Mutational analysis of a minibinder against an archaeal CRISPR locus-related DNA-binding protein

The target was an archaeal CRISPR locus-related DNA-binding protein, with the sequence: MRKTIMVTLGYTEWPVVSSLVKHGLESGDRIVTIIPSKSDARSAAAIQEIRNFLSKFSPGVSLEVLTVDVTKFEQAVATVLKRLFKEKKEGRNVIVNLSGGMRILILETYTALLLSGSAAVSEIVTEDKQELALPSLSTVSVLSLLKESDLRVLEAAKNSESVVALAKTARLPLATAYRRVVALEKMGLLATVKRDRVRTVSLTALGRVILEVFPEK

Starting minibinder: MSKFKDKKFKSPEALKKRGKEIKKKAEKLFELKNSKNGDKEEIKKLKEELEEDKEFLLAQVERAKHNKKWEGAVSFVMIVILIIQQVLK

This is the structural model for those sequences.
Amino acid sequence: MRKTIMVTLGYTEWPVVSSLVKHGLESGDRIVTIIPSKSDARSAAAIQEIRNFLSKFSPGVSLEVLTVDVTKFEQAVATVLKRLFKEKKEGRNVIVNLSGGMRILILETYTALLLSGSAAVSEIVTEDKQELALPSLSTVSVLSLLKESDLRVLEAAKNSESVVALAKTARLPLATAYRRVVALEKMGLLATVKRDRVRTVSLTALGRVILEVFPEK
Amino acid sequence: MSKFKDKKFKSPEALKKRGKEIKKKAEKLFELKNSKNGDKEEIKKLKEELEEDKEFLLAQVERAKHNKKWEGAVSFVMIVILIIQQVLK
């Protein structure tokens, strides 16, 4: 079965090589290295060594590089989450290796993994070279909780102060908008505060991630 | 597997040198398998030797993986193990 090995990458190819030894490689498999957009020459050298190996001994295996701006947490999480959704849509077995790279890159990647609801196997090699398999956290995919109109509600919440204004902007009946606001708040995507007879609505950080993954047309 | 645990190398350089020898053997098998005129008897012999070589190198990695002094040699040997895995397929 075709698999994808996603690896957060620092300055050495060791975590990638270790994962490949453990899981093996077959034609049609894919390696995705995840790196910061401001990469170091050592990371590029590590990637090149993996490319050289693949071209000689496993030409049917592809290597892709996924870059993220680690300083923009929500955008970085959204980028990885989009990739996880792509891999799931293609029916691939996904292994996520979190052994290398900046700590923030690892956190962003793991956050995306949790949000995906993916059954992907995750693993890490500790600094003392102990291999740990992280348990599969069967979570509900954020996708399975959203209704189509929810994206319009989230988009409207960027600039809306009240549920009434939000309903108008999202082109929804007020009662429907209210129900969706309550549901989205319960999911952690929106926050509401009632002050001085006005209930204001705003996006949470998680809500902003979802909009980044699924931008309104 | 356990019969390789007691074999010791004096230095990371010695382990790396042994790894280079095994790498050449793996590359030879790779070329024989991809040639039209590859000697089937030699291919079989190299496969058997490389299966044992892989087990040997894995044991050396387990012995040395926690020692920072050996980090470079261990990393190199892991690449050799990966090559053997692909060549034996």

All structures and binding effects described here were computed, and none was measured.

Round 1 introduced M78K and I83Y into the third helix of the starting binder, and the variant ranked far worse. In the parent, Met78 lay against target Trp14, Ser18 and Val21, and Ile83 against target Phe53 and Phe57. The variant could not be placed reliably on the target. Burying a charge or a hydroxyl on these largely nonpolar surfaces may have been costly, but the two effects could not be separated.

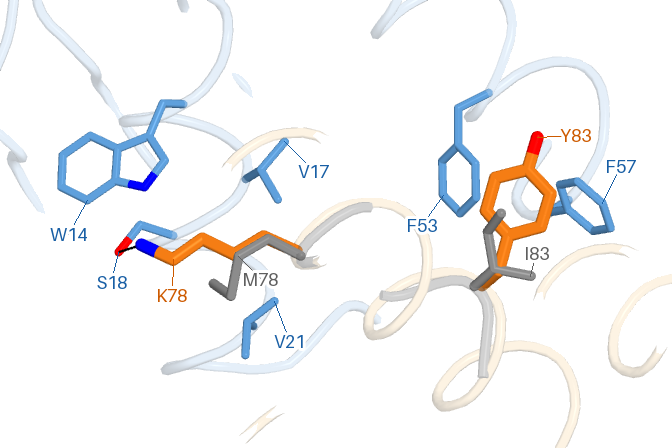
M78K and I83Y near target Trp14, Val21, Phe53 and Phe57, with old side chains in gray, new ones in orange and target residues in blue. Each close-up shows one of several predicted models, with close polar atoms joined by dashes; the discussion ignores those that don't recur across predictions.

In round 2, E71D and I79M raised predicted affinity. Binder Glu71 had lacked a stable partner, whereas the shorter Asp71 formed a salt bridge with target Lys129. Ile79 had touched target Val17, and the more flexible Met79 reached Phe53 instead. Binder Lys65 also gained a backbone hydrogen bond to Lys129. Either mutation may have helped, and both entered the new parent.

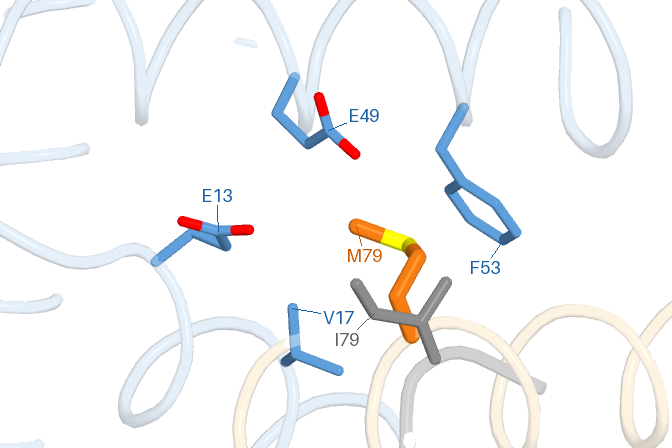
I79M beside target Val17 and Phe53.

Round 3 paired S75F with I83M, and the design ranked better. Binder Ser75 had only grazed target Glu13 and Trp14, but the phenylalanine ring rested against both, along with Val17, Ala46 and Glu49. Met83 kept the isoleucine's contacts with target Phe53 and Phe57, so filling the space around position 75 seemed the likelier source of the gain. Binder Asp71 traded its salt bridge for a hydrogen bond to target Trp14, while Lys65 lost its backbone bond and met the same tryptophan. Both mutations were carried forward.

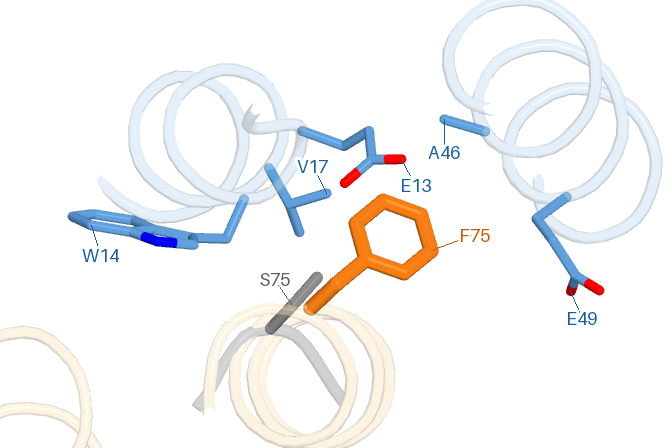
S75F among target Glu13, Trp14, Val17, Ala46 and Glu49.

With E27F and L82I in round 4, predicted affinity fell. Phe27, in the binder's first helix, engaged target Lys56 and Phe57 where the glutamate had made little contact, but binder Phe30 lost touch with Lys56. Ile82 met the same target residues as Leu82: Val17, Leu20, Val21, Leu25 and Phe53. The contacts did not clearly explain the decline, although isoleucine, which branches close to the backbone, may have fitted this pocket less well. The parent was retained.

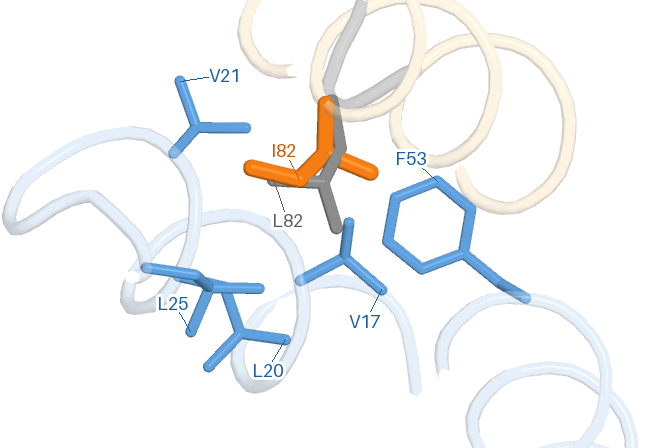
L82I with target Val17, Leu20, Val21, Leu25 and Phe53.

Round 5 combined F30I, K65S and I81D, which ranked worse and were discarded. Ile30 kept target Phe57 but not Lys56. Ser65 made a backbone hydrogen bond to target Lys129 but no longer reached Trp14, and Asp81 only brushed target Val21, which Ile81 had covered. Each mutation gave up nonpolar contact, and a salt bridge from binder Glu27 to Lys56, among other gains, apparently did not compensate.

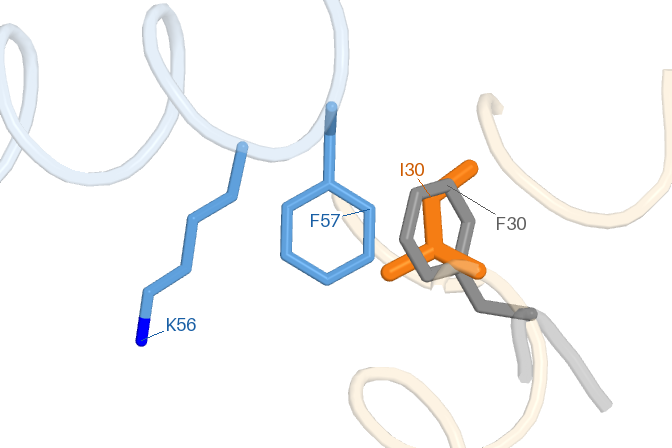
F30I next to target Lys56 and Phe57.

In round 6, D71E, F75V and M78F were expected to reduce affinity sharply. Glu71 lost the aspartate's hydrogen bond to target Trp14. The small Val75 retained target Glu13 and Trp14 but gave up Val17, Ala46 and Glu49, and Phe78 lacked the methionine's contact with target Val21. Binder Lys65 and Val74 also lost Trp14, suggesting that this whole end of the interface had loosened. The parent stood.

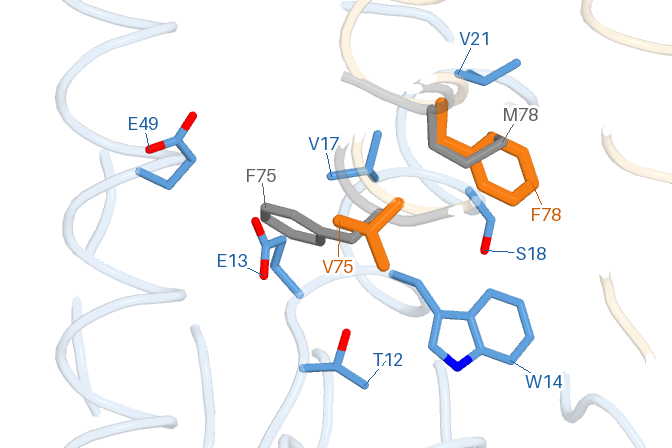
F75V and M78F near target Glu13, Trp14, Val17, Ser18 and Val21.

I81L and Q86F, tried in round 7, ranked far worse and were dropped. In the parent, Ile81 touched target Val21, while Gln86 lay against target Phe53 and hydrogen-bonded to Ser58. No dependable bound structure emerged for the variant. Phenylalanine is bulkier than glutamine and cannot form that bond, a plausible cause, though I81L may also have contributed.

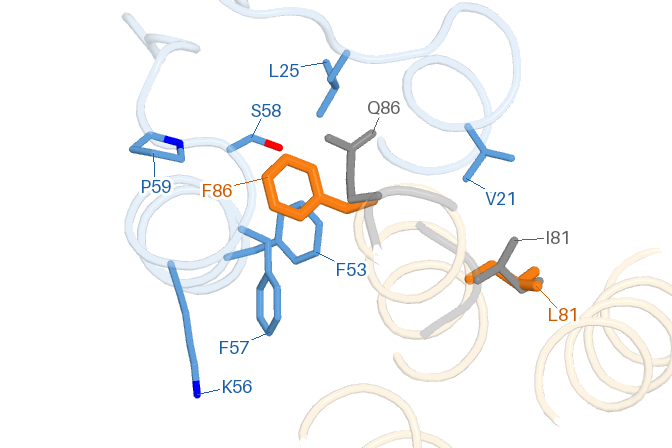
Q86F and I81L laid onto the parent's pose, near target Val21, Phe53 and Ser58.

Round 8 tested L82E and V87L, and predicted affinity fell steeply. Binder Leu82 had occupied the nonpolar pocket between target Val17, Leu20, Val21, Leu25 and Phe53, and Val87 had rested on target Phe57. The variant's position on the target was uncertain. A carboxylate would shed water in that pocket without finding a countercharge, making L82E the stronger suspect. Neither mutation was kept.

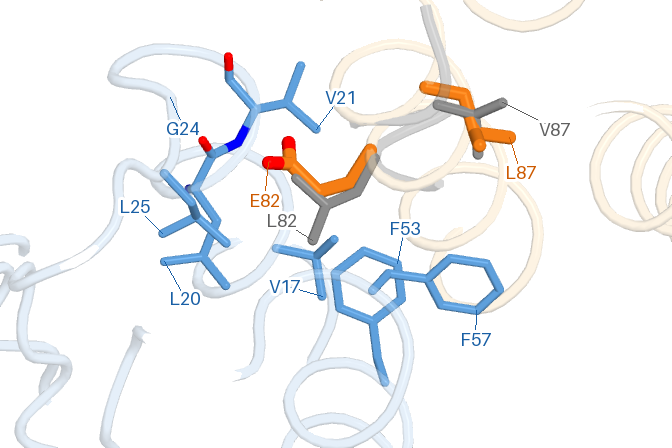
L82E and V87L laid onto the parent's pose, near target Val17, Leu20, Val21, Leu25, Phe53 and Phe57.

The round 9 variant, carrying D71I and I81M, ranked worse. Ile71 turned to target Tyr11 and Thr12, abandoning the aspartate's contact and hydrogen bond with Trp14. Met81 found no lasting partner, and binder Met78 shifted from target Val21 to Trp14. Reduced coverage of Val21 and the loss of Trp14 at position 71 were both possible causes, and the parent remained in place.

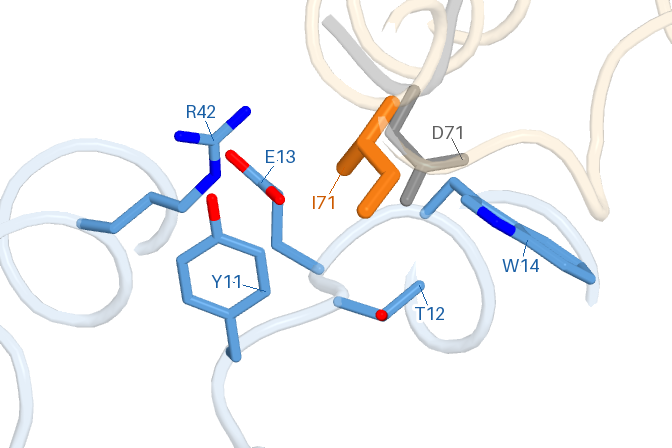
D71I near target Tyr11, Thr12 and Trp14.

For F30H and L82F in round 10, predicted affinity fell by a wide margin. The more polar His30 kept target Phe57 but lost Lys56. Phe82 stayed in the leucine's pocket without touching target Val17, and the distant bond from binder Asp71 to target Trp14 disappeared. The rigid ring may have altered how the helix sat, although F30H could share responsibility. Both were rejected.

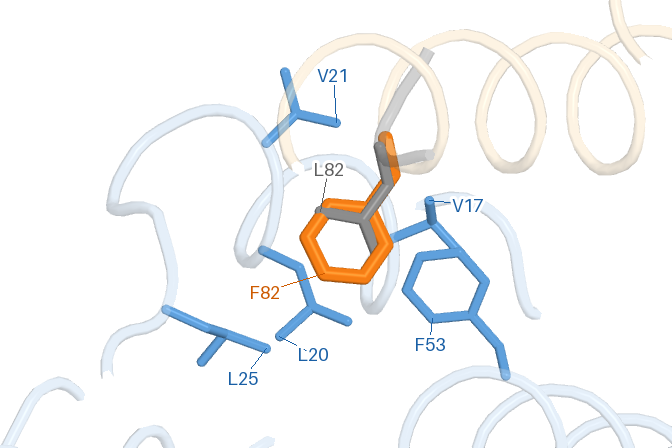
L82F among target Val17, Leu20, Val21, Leu25 and Phe53.

Round 11 brought K65R, F75Y and M78A, which together were expected to reduce affinity. Arg65 kept the lysine's partners and added a hydrogen bond to the backbone of target Lys129. Tyr75 hydrogen-bonded to target Glu49 but lost Trp14 and Ala46, while Ala78 touched Val17 without reaching Ser18 or Val21. Binder Asp71 also left Trp14. The new polar bonds seemingly did not offset these losses, and the parent was kept.

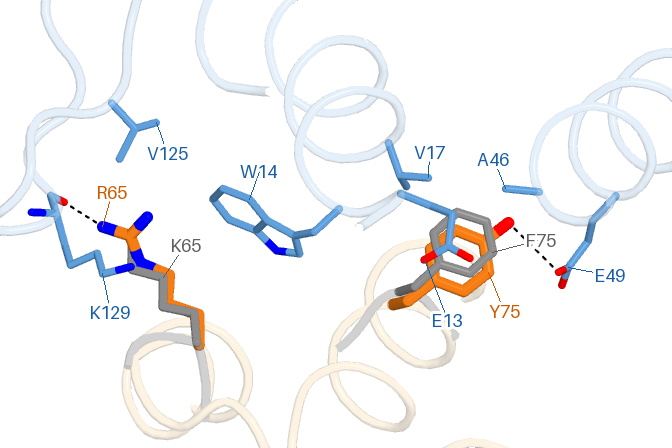
F75Y and K65R near target Glu13, Trp14, Val17, Glu49 and Lys129.

In round 12, E27Q, D71Y and Q85D left predicted affinity essentially unchanged. Binder position 27 went from marginal contact to none that persisted. Tyr71 lay against target Thr12 and Trp14 and hydrogen-bonded to Lys129 in place of Trp14, while Asp85 lost the glutamine's bond to the backbone of target Val21. Gains and losses may have cancelled, or each may have been small. The variant did not replace the parent.

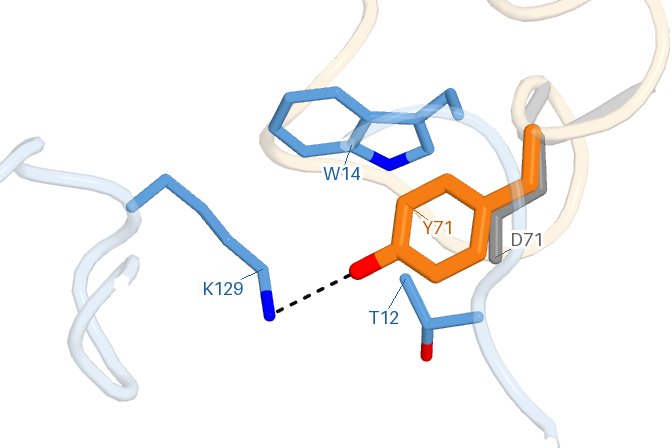
D71Y with target Thr12, Trp14 and Lys129.

Q85R and Q86L ranked far worse in round 13 and were set aside. The parent's glutamines had hydrogen-bonded to the target's Val21 backbone and Ser58, respectively, and the variant yielded no trustworthy complex. Since the Val21 bond had been lost without a net penalty in round 12, removal of the Ser58 bond or poor accommodation of the long, charged arginine seemed likelier explanations.

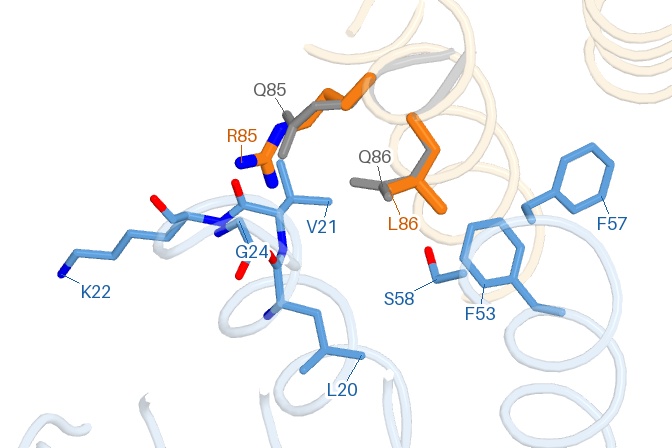
Q86L and Q85R laid onto the parent's pose, near target Val21, Phe53 and Ser58.

Round 14 introduced A59V, V74T and M78L, and predicted affinity rose. Binder position 59, in the second helix, made no steady target contact before or after, and Thr74 touched target Trp14 as the valine had. Leu78 kept target Val17 and Ser18 and exchanged Val21 for Trp14, while binder Leu82 lost Val17. Leucine may have fitted more snugly beside the tryptophan, but the contacts did not single out a cause. All three mutations passed into the new parent.

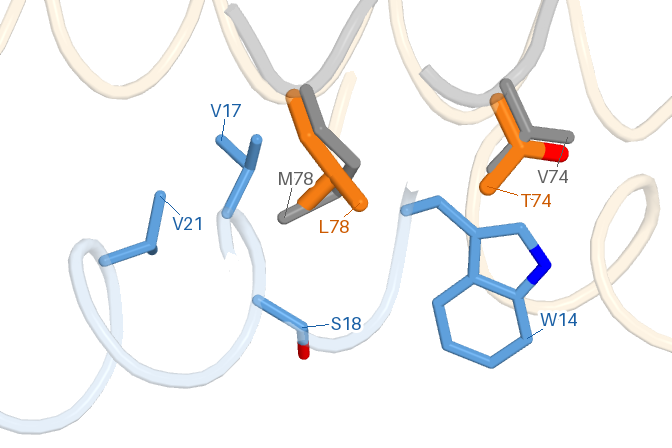
M78L and V74T near target Trp14, Val17, Ser18 and Val21.

With L78I, Q85V and V87F, the round 15 variant ranked far worse, and the parent was retained. Binder Leu78 had touched target Trp14, Val17 and Ser18, Gln85 had bonded to Val21, and Val87 had met Phe57. The variant's binding mode could not be resolved. Isoleucine and valine favor helices less than the residues they replaced, and phenylalanine may have crowded Phe57, but these remained conjectures.

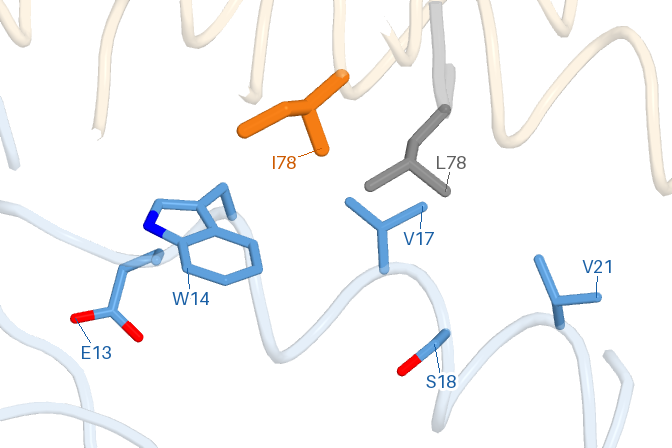
L78I beside target Trp14, Val17 and Ser18.

The best design was that of round 14, which carried A59V, E71D, V74T, S75F, M78L, I79M and I83M. It ranked far better than the starting binder, and its interface was predicted with confidence.

Final sequence: MSKFKDKKFKSPEALKKRGKEIKKKAEKLFELKNSKNGDKEEIKKLKEELEEDKEFLLVQVERAKHNKKWDGATFFVLMVILMIQQVLK

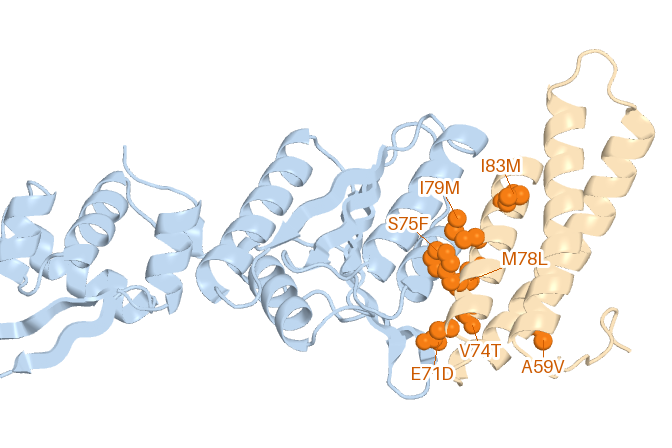
The final complex, with the target in pale blue, the binder in pale orange and side chains that differ from the start as orange spheres.

Overall, the predictions favored a binder helix presenting well-fitted nonpolar side chains to the target surface running from Trp14 to Phe57. The preferred binder residues were phenylalanine at 75, between target Trp14 and Glu49; leucine at 78, beside Trp14 and Val17; isoleucine at 81, on Val21; leucine at 82, in the Leu20 and Leu25 pocket; and methionine at 79 and 83, against Phe53. Binder Phe30 and the small Val87 covered target Phe57. At the margins, the favored design used Lys65 and Asp71 near target Trp14, with tyrosine apparently tolerated at 71, and Gln86 bonded to target Ser58. Its unvaried Lys89 formed a salt bridge with target Glu26. The predictions disfavored variants with charges at binder positions 78, 81 or 82, smaller residues at 30, 75 or 78, aromatic rings at 78 or 82, larger residues at 87, or nonpolar replacements for Gln86. Because mutations were always tested in groups, each individual preference remained an inference.